Interviewer: The target is a putative beta-lactamase-inhibitor-like, PepSY-like protein from Filimonas lacunae.

Target sequence: MKNLLLCVVLCTGMVSLGHAQFRKIPNDVQDAFYEKYPDAEEAAWKNKEKIYQVSFLLMGIKFTADFDDKGFWLQCAQEIKPEGIPQKVQRSLTKSLYKDWLIKEAFFVIGPDERTEFRILVSRSEVQQRYISFDPEGKMLEDKDRRKV

Starting minibinder: MSQEVERNFPTIAYLIIRFQERRRGGRRARRRLRREVEEFFRLYEAEPKNYEAIRRKFEEIARFIAEIEAEDQ

The two are predicted to dock like this:
Amino acid sequence: MKNLLLCVVLCTGMVSLGHAQFRKIPNDVQDAFYEKYPDAEEAAWKNKEKIYQVSFLLMGIKFTADFDDKGFWLQCAQEIKPEGIPQKVQRSLTKSLYKDWLIKEAFFVIGPDERTEFRILVSRSEVQQRYISFDPEGKMLEDKDRRKV
Amino acid sequence: MSQEVERNFPTIAYLIIRFQERRRGGRRARRRLRREVEEFFRLYEAEPKNYEAIRRKFEEIARFIAEIEAEDQ
């Protein structure tokens, strides 16, 4: 339960909100979540602009899932240690424009159609941070394929 | 970087997600899987690490999930 501060730090800008800040998580979204992850424990929800994000445990492993406001599942992510990044992805990172950036966090992401990617938060300074994504073969994925939060 | 166990961790997470989504296994099988995963993390978090024990447990879990999926519980 110590991750609330981390989430607050990650919210750096003013968010233009309509009604989301005062609303409960819609029943359709909650139903979709438990339909997809029936054994989930310790679910904690967050409203992020146009999505509902939920952190939860499955068999002791922490995951985060994103749902849109209609209850459609968008992705599920699990934080991994940098050592868990495949060698092909690590080599691509060291050949990229981000070769001198520090790896802050790394995630294994499962999306629609069983697509998987590694999403890496890299930082050059406190104000220059960027998520970059790679498929398991080390191909860097373009930002247009990444959901903005 | 060279630690095979850390690179296998996303695989176990993926298998657990797939198992949940496919609603495989009866109550007894799910309970056993939970115990096996808990044991994996006990080994994984122990110091000093026994990498062979961790790898073996990972492989046992993967085989067990495959067994459940083949039975169509």
């Amino acid at each position: 339960m110590k991750n609330l501060l981390l989430c607050v730090v990650l919210c750096t800008g003013m968010v233009s909100l309509g009604h989301a800040q005062f609303r409960k998580i819609p029943n359709d979204v909650q139903d979709a979540f438990y339909e997809k992850y029936p054994d989930a424990e310790e679910a904690a929800w967050k409203n992020k602009e146009k999505i509902y994000q939920v952190s939860f445990l499955l068999m002791g492993i922490k995951f985060t899932a994103d749902f849109d406001d209609k209850g459609f599942w968008l992705q599920c992510a699990q934080e991994i240690k940098p050592e868990g990044i495949p060698q092909k992805v690590q080599r691509s990172l060291t050949k990229s424009l981000y070769k001198d950036w520090l790896i802050k966090e790394a995630f294994f992401v499962i999306g629609p159609d069983e697509r998987t990617e590694f999403r890496i938060l890299v930082s050059r300074s406190e104000v220059q941070q960027r998520y970059i994504s790679f498929d398991p073969e080390g191909k860097m994925l373009e930002d247009k394929d990444r959901r903005k939060v | 970087m060279s630690q095979e166990v850390e690179r296998n961790f996303p695989t176990i997470a993926y298998l657990i997600i797939r198992f949940q989504e496919r609603r495989r296994g009866g109550r007894r099988a799910r309970r056993r899987l939970r115990r096996e995963v808990e044991e994996f993390f006990r080994l994984y978090e122990a110091e000093p690490k026994n990498y062979e024990a961790i790898r073996r447990k990972f492989e046992e879990i993967a085989r067990f999930i495959a067994e459940i999926e083949a039975e169509d519980q």

Designer: Every structure and binding change here is a computational prediction, unconfirmed by measurement.

Interviewer: The binder's Phe41, in its second helix, rests against target Ile61. Does p.Phe41Arg improve predicted binding?

Designer: Yes, predicted binding goes up. Arg41 lies against target Gly60 and hydrogen-bonds to its backbone, while binder Phe9 picks up Ile61. A flexible, polar side chain may suit this spot beside the target loop better than an aromatic ring. This becomes the working design.

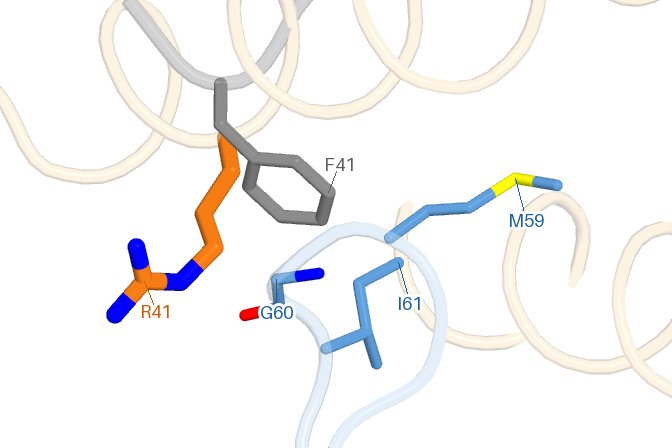
The p.Phe41Arg replacement near target Met59, Gly60 and Ile61, with the old side chain gray, the new one orange and target residues blue. Only one of the repeated predictions is pictured each time, with dashes for its possible hydrogen bonds; the discussion ignores those that don't recur across predictions.

Interviewer: In the same helix, Arg34 forms a salt bridge with target Glu41 and touches Met59. Does p.Arg34Lys tend to improve or spoil binding?

Designer: It seems to do neither in the model. Lysine keeps both interactions, presumably because it also offers a positive charge on a long chain. Arg34 stays.

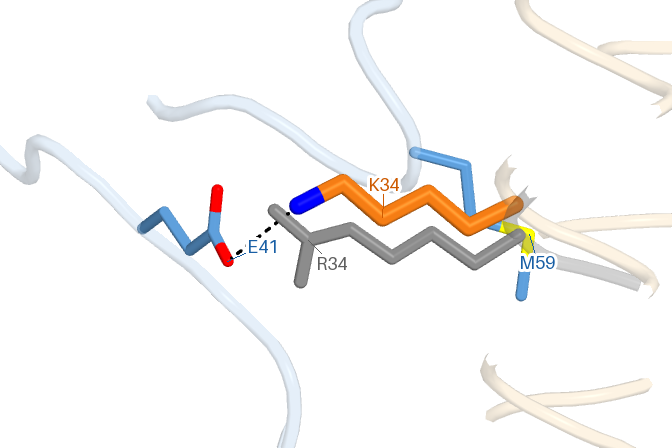
The p.Arg34Lys replacement with target Glu41 and Met59.

Interviewer: Ile17, in the binder's first helix, sits against target Tyr37, Phe63 and Ile110. True or false: p.Ile17Asp would boost affinity.

Designer: False; predicted affinity drops sharply. Asp17 hydrogen-bonds to Tyr37 and still touches Ile110, but loses Phe63, and binder Ile16 loses target Met59. A new salt bridge from binder Arg18 to target Glu114 doesn't compensate. The likely cost is stripping water from a charged group in a hydrophobic patch. We keep Ile17.

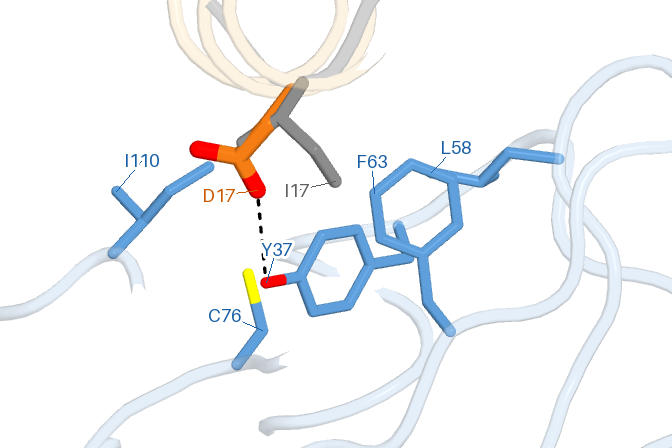
The p.Ile17Asp replacement among target Tyr37, Leu58, Phe63, Cys76 and Ile110.

Interviewer: Glu38, in the second helix, touches target Met59. Would the binder bind better or worse after p.Glu38Trp?

Designer: Neither, it should be similar. Trp38 covers both Met59 and Gly60. Elsewhere, binder Ala13 and Ile17 gain contact with target Gln78 and Cys76, while binder Tyr14 loses target Thr116. These shifts may offset one another, and the working design stands.

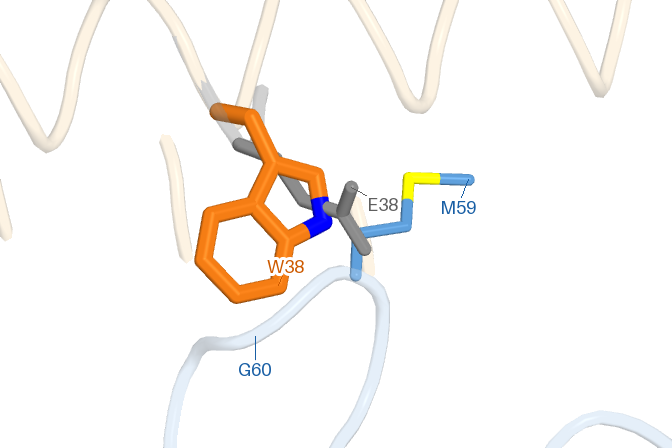
The p.Glu38Trp replacement beside target Met59 and Gly60.

Interviewer: Back to Arg41, with its hydrogen bond to the backbone of target Gly60. What happens when the binder carries p.Arg41Glu?

Designer: Binding probably stays level. The glutamate gives up Gly60 for target Ile61, and the pose shifts. Binder Asn8 hydrogen-bonds to the backbone of target Gln87 and binder Thr11 meets target Phe108, while binder Glu6 and Phe9 lose contacts. So neither the positive charge nor the Gly60 hydrogen bond looks essential, although the shift complicates the comparison. Arg41 remains.

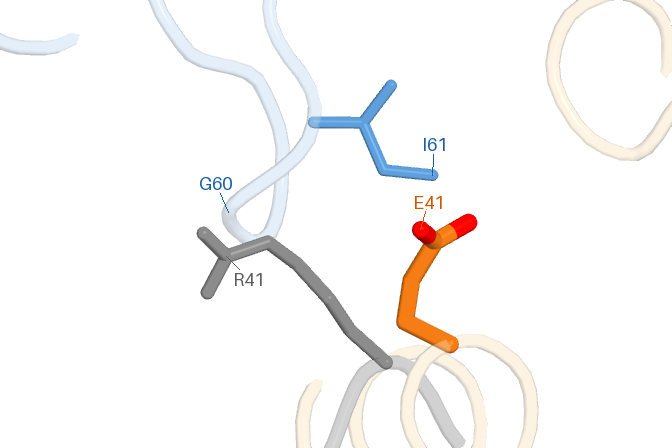
The p.Arg41Glu replacement with target Gly60 and Ile61.

Interviewer: Ile16, in the first helix, nestles against target Leu58 and Met59. For binding, is p.Ile16Asn one to keep or toss?

Designer: Toss; predicted binding is far worse. The model can't settle on a reliable placement for the binder, so there are no new contacts to describe. Presumably a polar amide is a poor substitute for isoleucine against these greasy side chains.

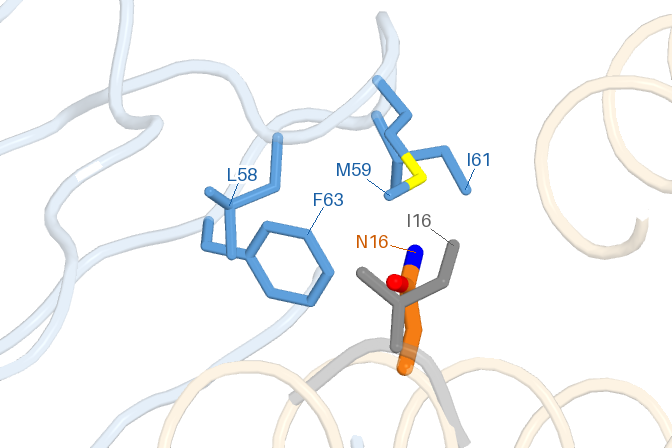
The p.Ile16Asn replacement with target Leu58, Met59, Ile61 and Phe63.

Interviewer: Val37, in the second helix, touches target Met59 and Ile61. Does p.Val37Trp make the binder bind better?

Designer: No, it is predicted to bind much worse, and no trustworthy bound arrangement emerges. Tryptophan is hydrophobic too, so I suspect size: its double ring may not fit where valine meets the target. Val37 stays.

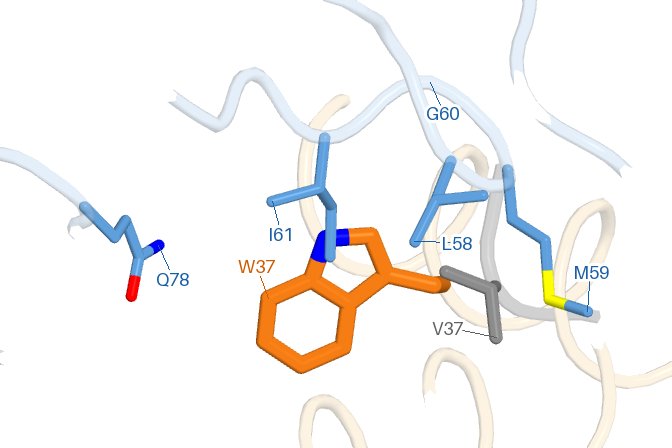
The p.Val37Trp replacement, laid onto the working design's pose, with target Leu58, Met59, Gly60, Ile61 and Gln78.

Interviewer: Arg23, in the binder's loop, hydrogen-bonds to the backbone of target Glu35. Could you tell me whether p.Arg23Ala helps or hurts?

Designer: Neither, as far as the prediction shows. Ala23 has no lasting contact with the target. A hydrogen bond from a flexible loop may be worth little when water can serve as a partner instead. The working design keeps Arg23.

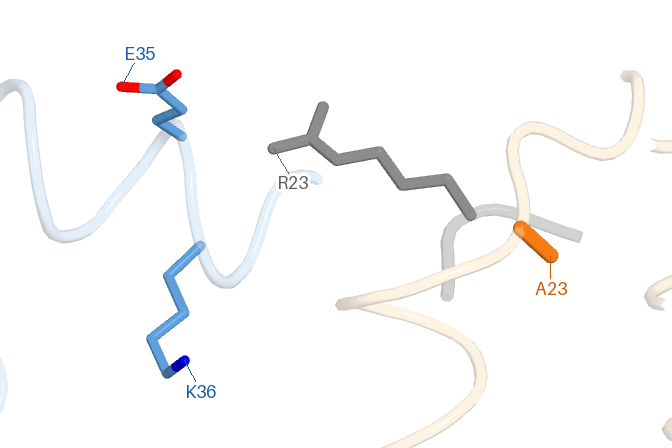
The p.Arg23Ala replacement near target Glu35 and Lys36.

Interviewer: Glu6, early in the first helix, makes a salt bridge with target Lys81 and touches Glu83. True or false: p.Glu6Trp would raise affinity.

Designer: False; predicted affinity goes down. Trp6 still touches Glu83 but loses Lys81, while binder Arg18 gains a salt bridge with target Glu114. A bulky, hydrophobic ring probably suits this charged stretch of the target poorly. We stay with Glu6.

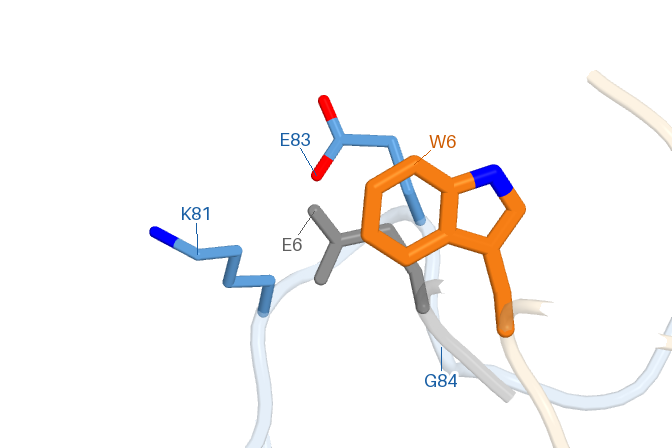
The p.Glu6Trp replacement with target Lys81, Glu83 and Gly84.

Interviewer: Ala13, midway along the first helix, meets target Phe63. Is binding better or worse after p.Ala13Asn?

Designer: Worse, by the prediction. Asn13 keeps Phe63 and also reaches target Gln78, forming a hydrogen bond to it. Extra contact needn't help: the larger, polar side chain may crowd a place where the helix lies close to the target's strands. It isn't carried forward.

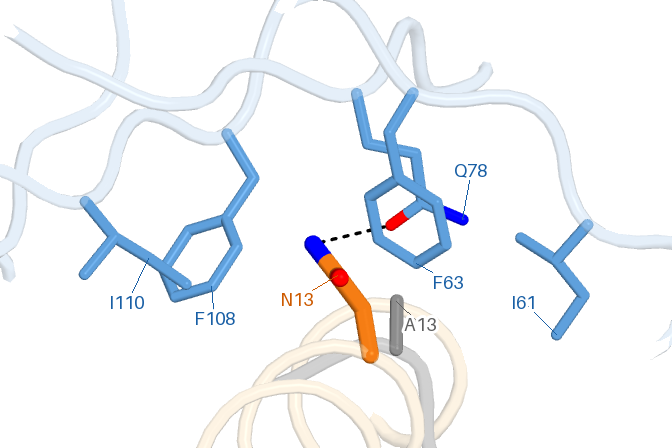
The p.Ala13Asn replacement with target Ile61, Phe63, Gln78, Phe108 and Ile110.

Interviewer: Returning to Val37, against target Met59 and Ile61, what happens to binding with p.Val37Tyr?

Designer: It probably deteriorates, and by a lot. As with tryptophan, the model finds no dependable way to seat the binder. Both large aromatics give the same result, which points to limited room here. Valine stays.

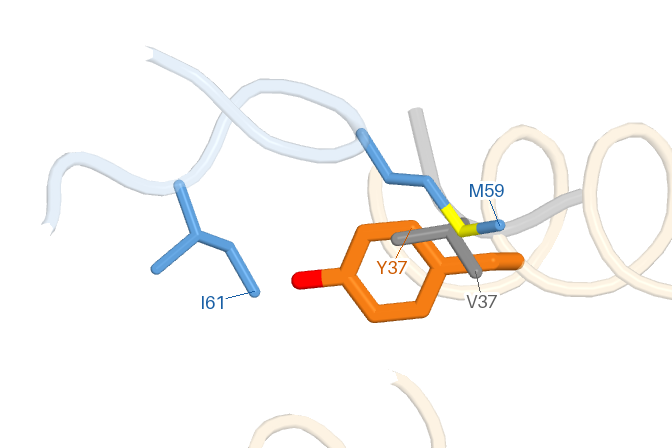
The p.Val37Tyr replacement with target Met59 and Ile61.

Interviewer: Ala13 has its methyl group against target Phe63. Keep or toss p.Ala13Gly?

Designer: Keep; predicted binding improves. Gly13 only grazes Phe63 and Gln78, so added contact at this position isn't the explanation. Glycine usually makes a helix less stable, but removing the methyl may let this one settle more comfortably onto the target, which would also fit the asparagine result. The working design is now p.Ala13Gly+p.Phe41Arg.

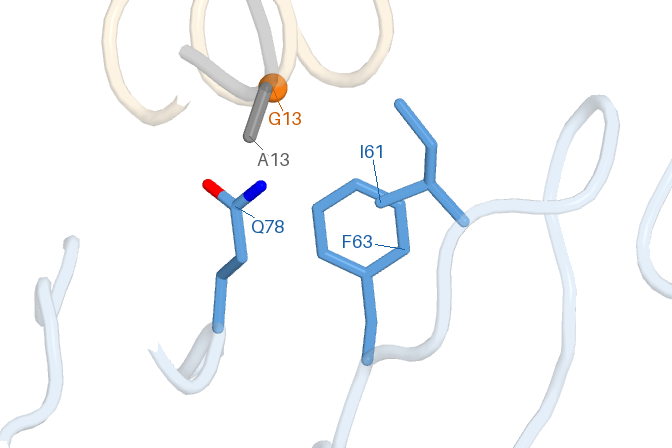
The p.Ala13Gly replacement with target Ile61, Phe63 and Gln78.

Interviewer: About a turn earlier, Pro10 lies against target Ile80 and Phe108. Does p.Pro10Ile give better binding?

Designer: Yes, computed binding goes up. Ile10 retains both partners and adds target Gly84. Its branched hydrocarbon chain may fill this hydrophobic site more fully, and it restores the backbone NH that proline lacks, which could help the helix. I can't separate those effects. Ile10 joins the working design.

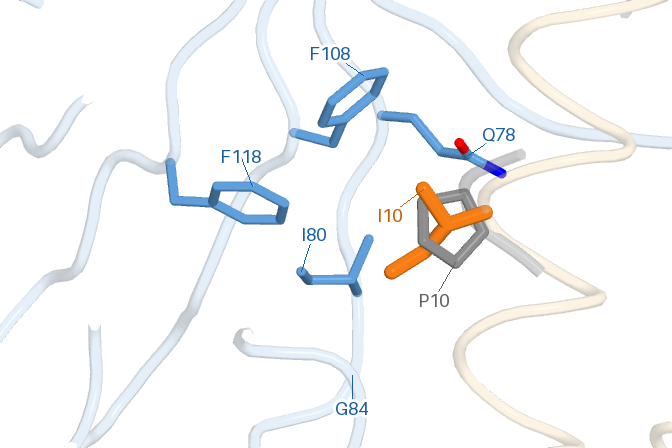
The p.Pro10Ile replacement with target Gln78, Ile80, Gly84, Phe108 and Phe118.

Interviewer: Gln3, near the binder's N-terminus, just brushes target Glu83. Would p.Gln3Lys tend to improve or spoil binding?

Designer: It is expected to do neither. Lys3 makes the same glancing contact and forms no salt bridge. Opposite charges probably count for little when they meet so loosely at the edge of an interface. Gln3 stays.

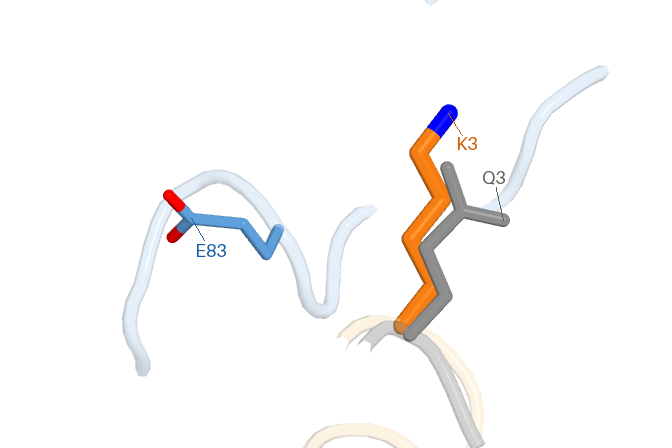
The p.Gln3Lys replacement near target Glu83.

Interviewer: In the current working design, Arg34 still pairs with target Glu41 and touches Met59. True or false: p.Arg34Lys would boost affinity now.

Designer: False; predicted affinity stays level. Lysine again preserves the salt bridge and the Met59 contact, so the changes in the first helix don't seem to affect this swap. We retain arginine.

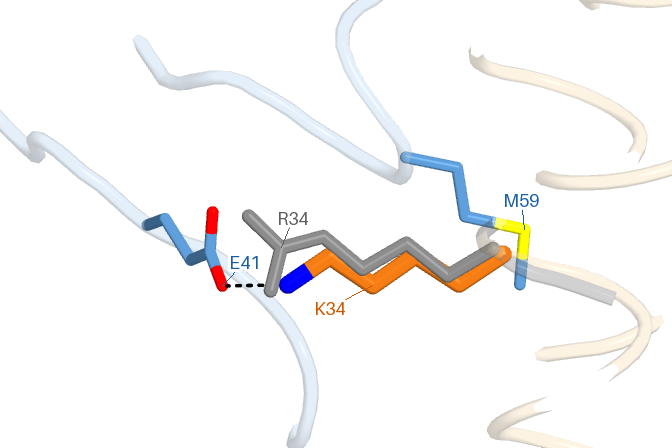
The p.Arg34Lys replacement alongside target Glu41 and Met59.

Interviewer: Glu6 sits against target Lys81 and Glu83, with a salt bridge to the lysine. Would binding be better or worse after p.Glu6Arg?

Designer: Neither, it should be about the same. Arg6 loses the salt bridge, but hydrogen-bonds to the backbone of Glu83 and touches target Gly84. Binder Met1 and Gln3 pick up target Glu83 and Gln87, while binder Ile10 and Arg18 lose contact with target Gly84 and Glu114. The Lys81 pairing thus looks replaceable, so its loss may not be the whole reason tryptophan fared worse. Glu6 remains.

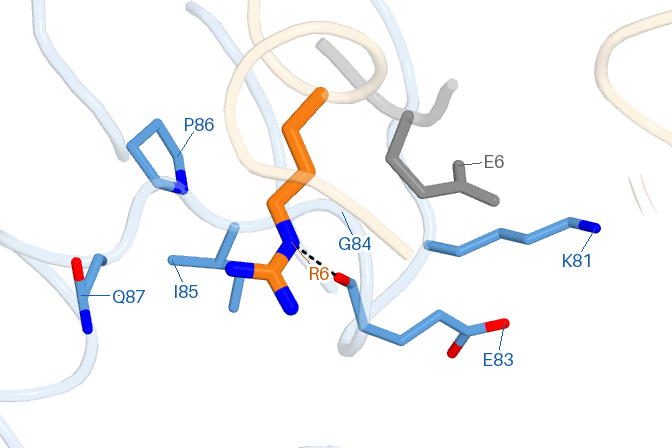
The p.Glu6Arg replacement with target Lys81, Glu83, Gly84 and Gln87.

Interviewer: Arg41 hydrogen-bonds to the backbone of target Gly60 and leans on both Gly60 and Ile61. What does p.Arg41Lys do to binding?

Designer: It probably stays level. Lys41 keeps the hydrogen bond and the Gly60 contact, though not Ile61. Lysine and glutamate each roughly match arginine, which suggests that a flexible, polar side chain matters more here than any particular one. The working design is unchanged.

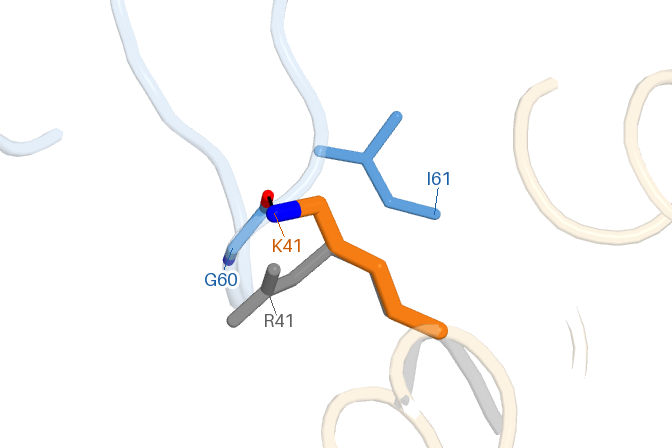
The p.Arg41Lys replacement with target Gly60 and Ile61.

Interviewer: Ile17 now contacts target Tyr37, Leu58, Phe63, Cys76 and Ile110. Keep or toss p.Ile17Ala?

Designer: Either; predicted binding is essentially unaffected. Ala17 only skims Tyr37, Leu58, Phe63 and Ile110, and binder Arg18 loses some contact with target Glu114. The contacts don't explain why shedding so much costs so little. It does suggest that aspartate's problem was its charge rather than its smaller size, though that comparison involved an earlier working design. Ile17 stays.

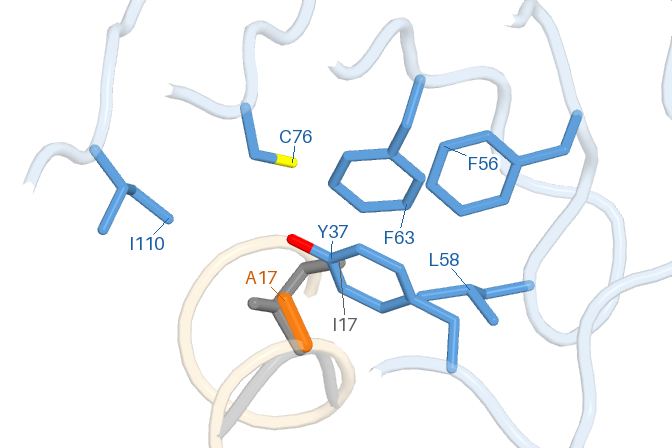
The p.Ile17Ala replacement among target Tyr37, Phe56, Leu58, Phe63, Cys76 and Ile110.

Interviewer: Which design comes out best overall?

Designer: The one carrying p.Pro10Ile+p.Ala13Gly+p.Phe41Arg. It is predicted to bind far better than the starting design, and its interface is modelled with confidence.

Final sequence: MSQEVERNFITIGYLIIRFQERRRGGRRARRRLRREVEEFRRLYEAEPKNYEAIRRKFEEIARFIAEIEAEDQ

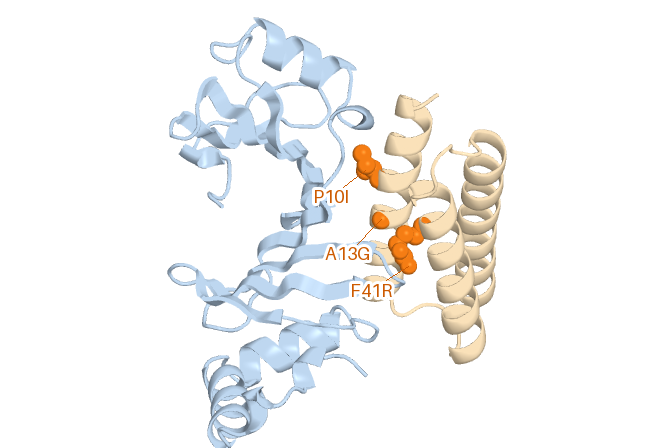
The whole final complex, with the target pale blue, the binder pale orange and the side chains that differ from the start as orange spheres.

Interviewer: What does this target want from a binder?

Designer: The predictions favor a helix laid closely along its hydrophobic surface. On the binder, that means isoleucine rather than proline at position 10, facing target Ile80 and Phe108, and as little side chain as possible at 13, over target Phe63. Position 16 appears to need a hydrophobic residue against target Leu58 and Met59. Position 17 accepts isoleucine or alanine, so being nonpolar seems to matter more than being large.

In the second helix, they favor compact valine at 37, against target Met59 and Ile61, and a flexible, polar residue such as arginine at 41, beside target Gly60. The surrounding positions look more forgiving: 6 takes glutamate or arginine, 34 takes arginine or lysine, and the replacements at 3, 23 and 38 make little difference. Binder Phe9, Tyr14, Gln20 and Glu21 also contact the target, but their importance is untested.

The things to avoid, by these predictions, are above all a polar amide at 16, a negative charge at 17 and large aromatics at 37, and to a lesser degree asparagine at 13 and tryptophan at 6.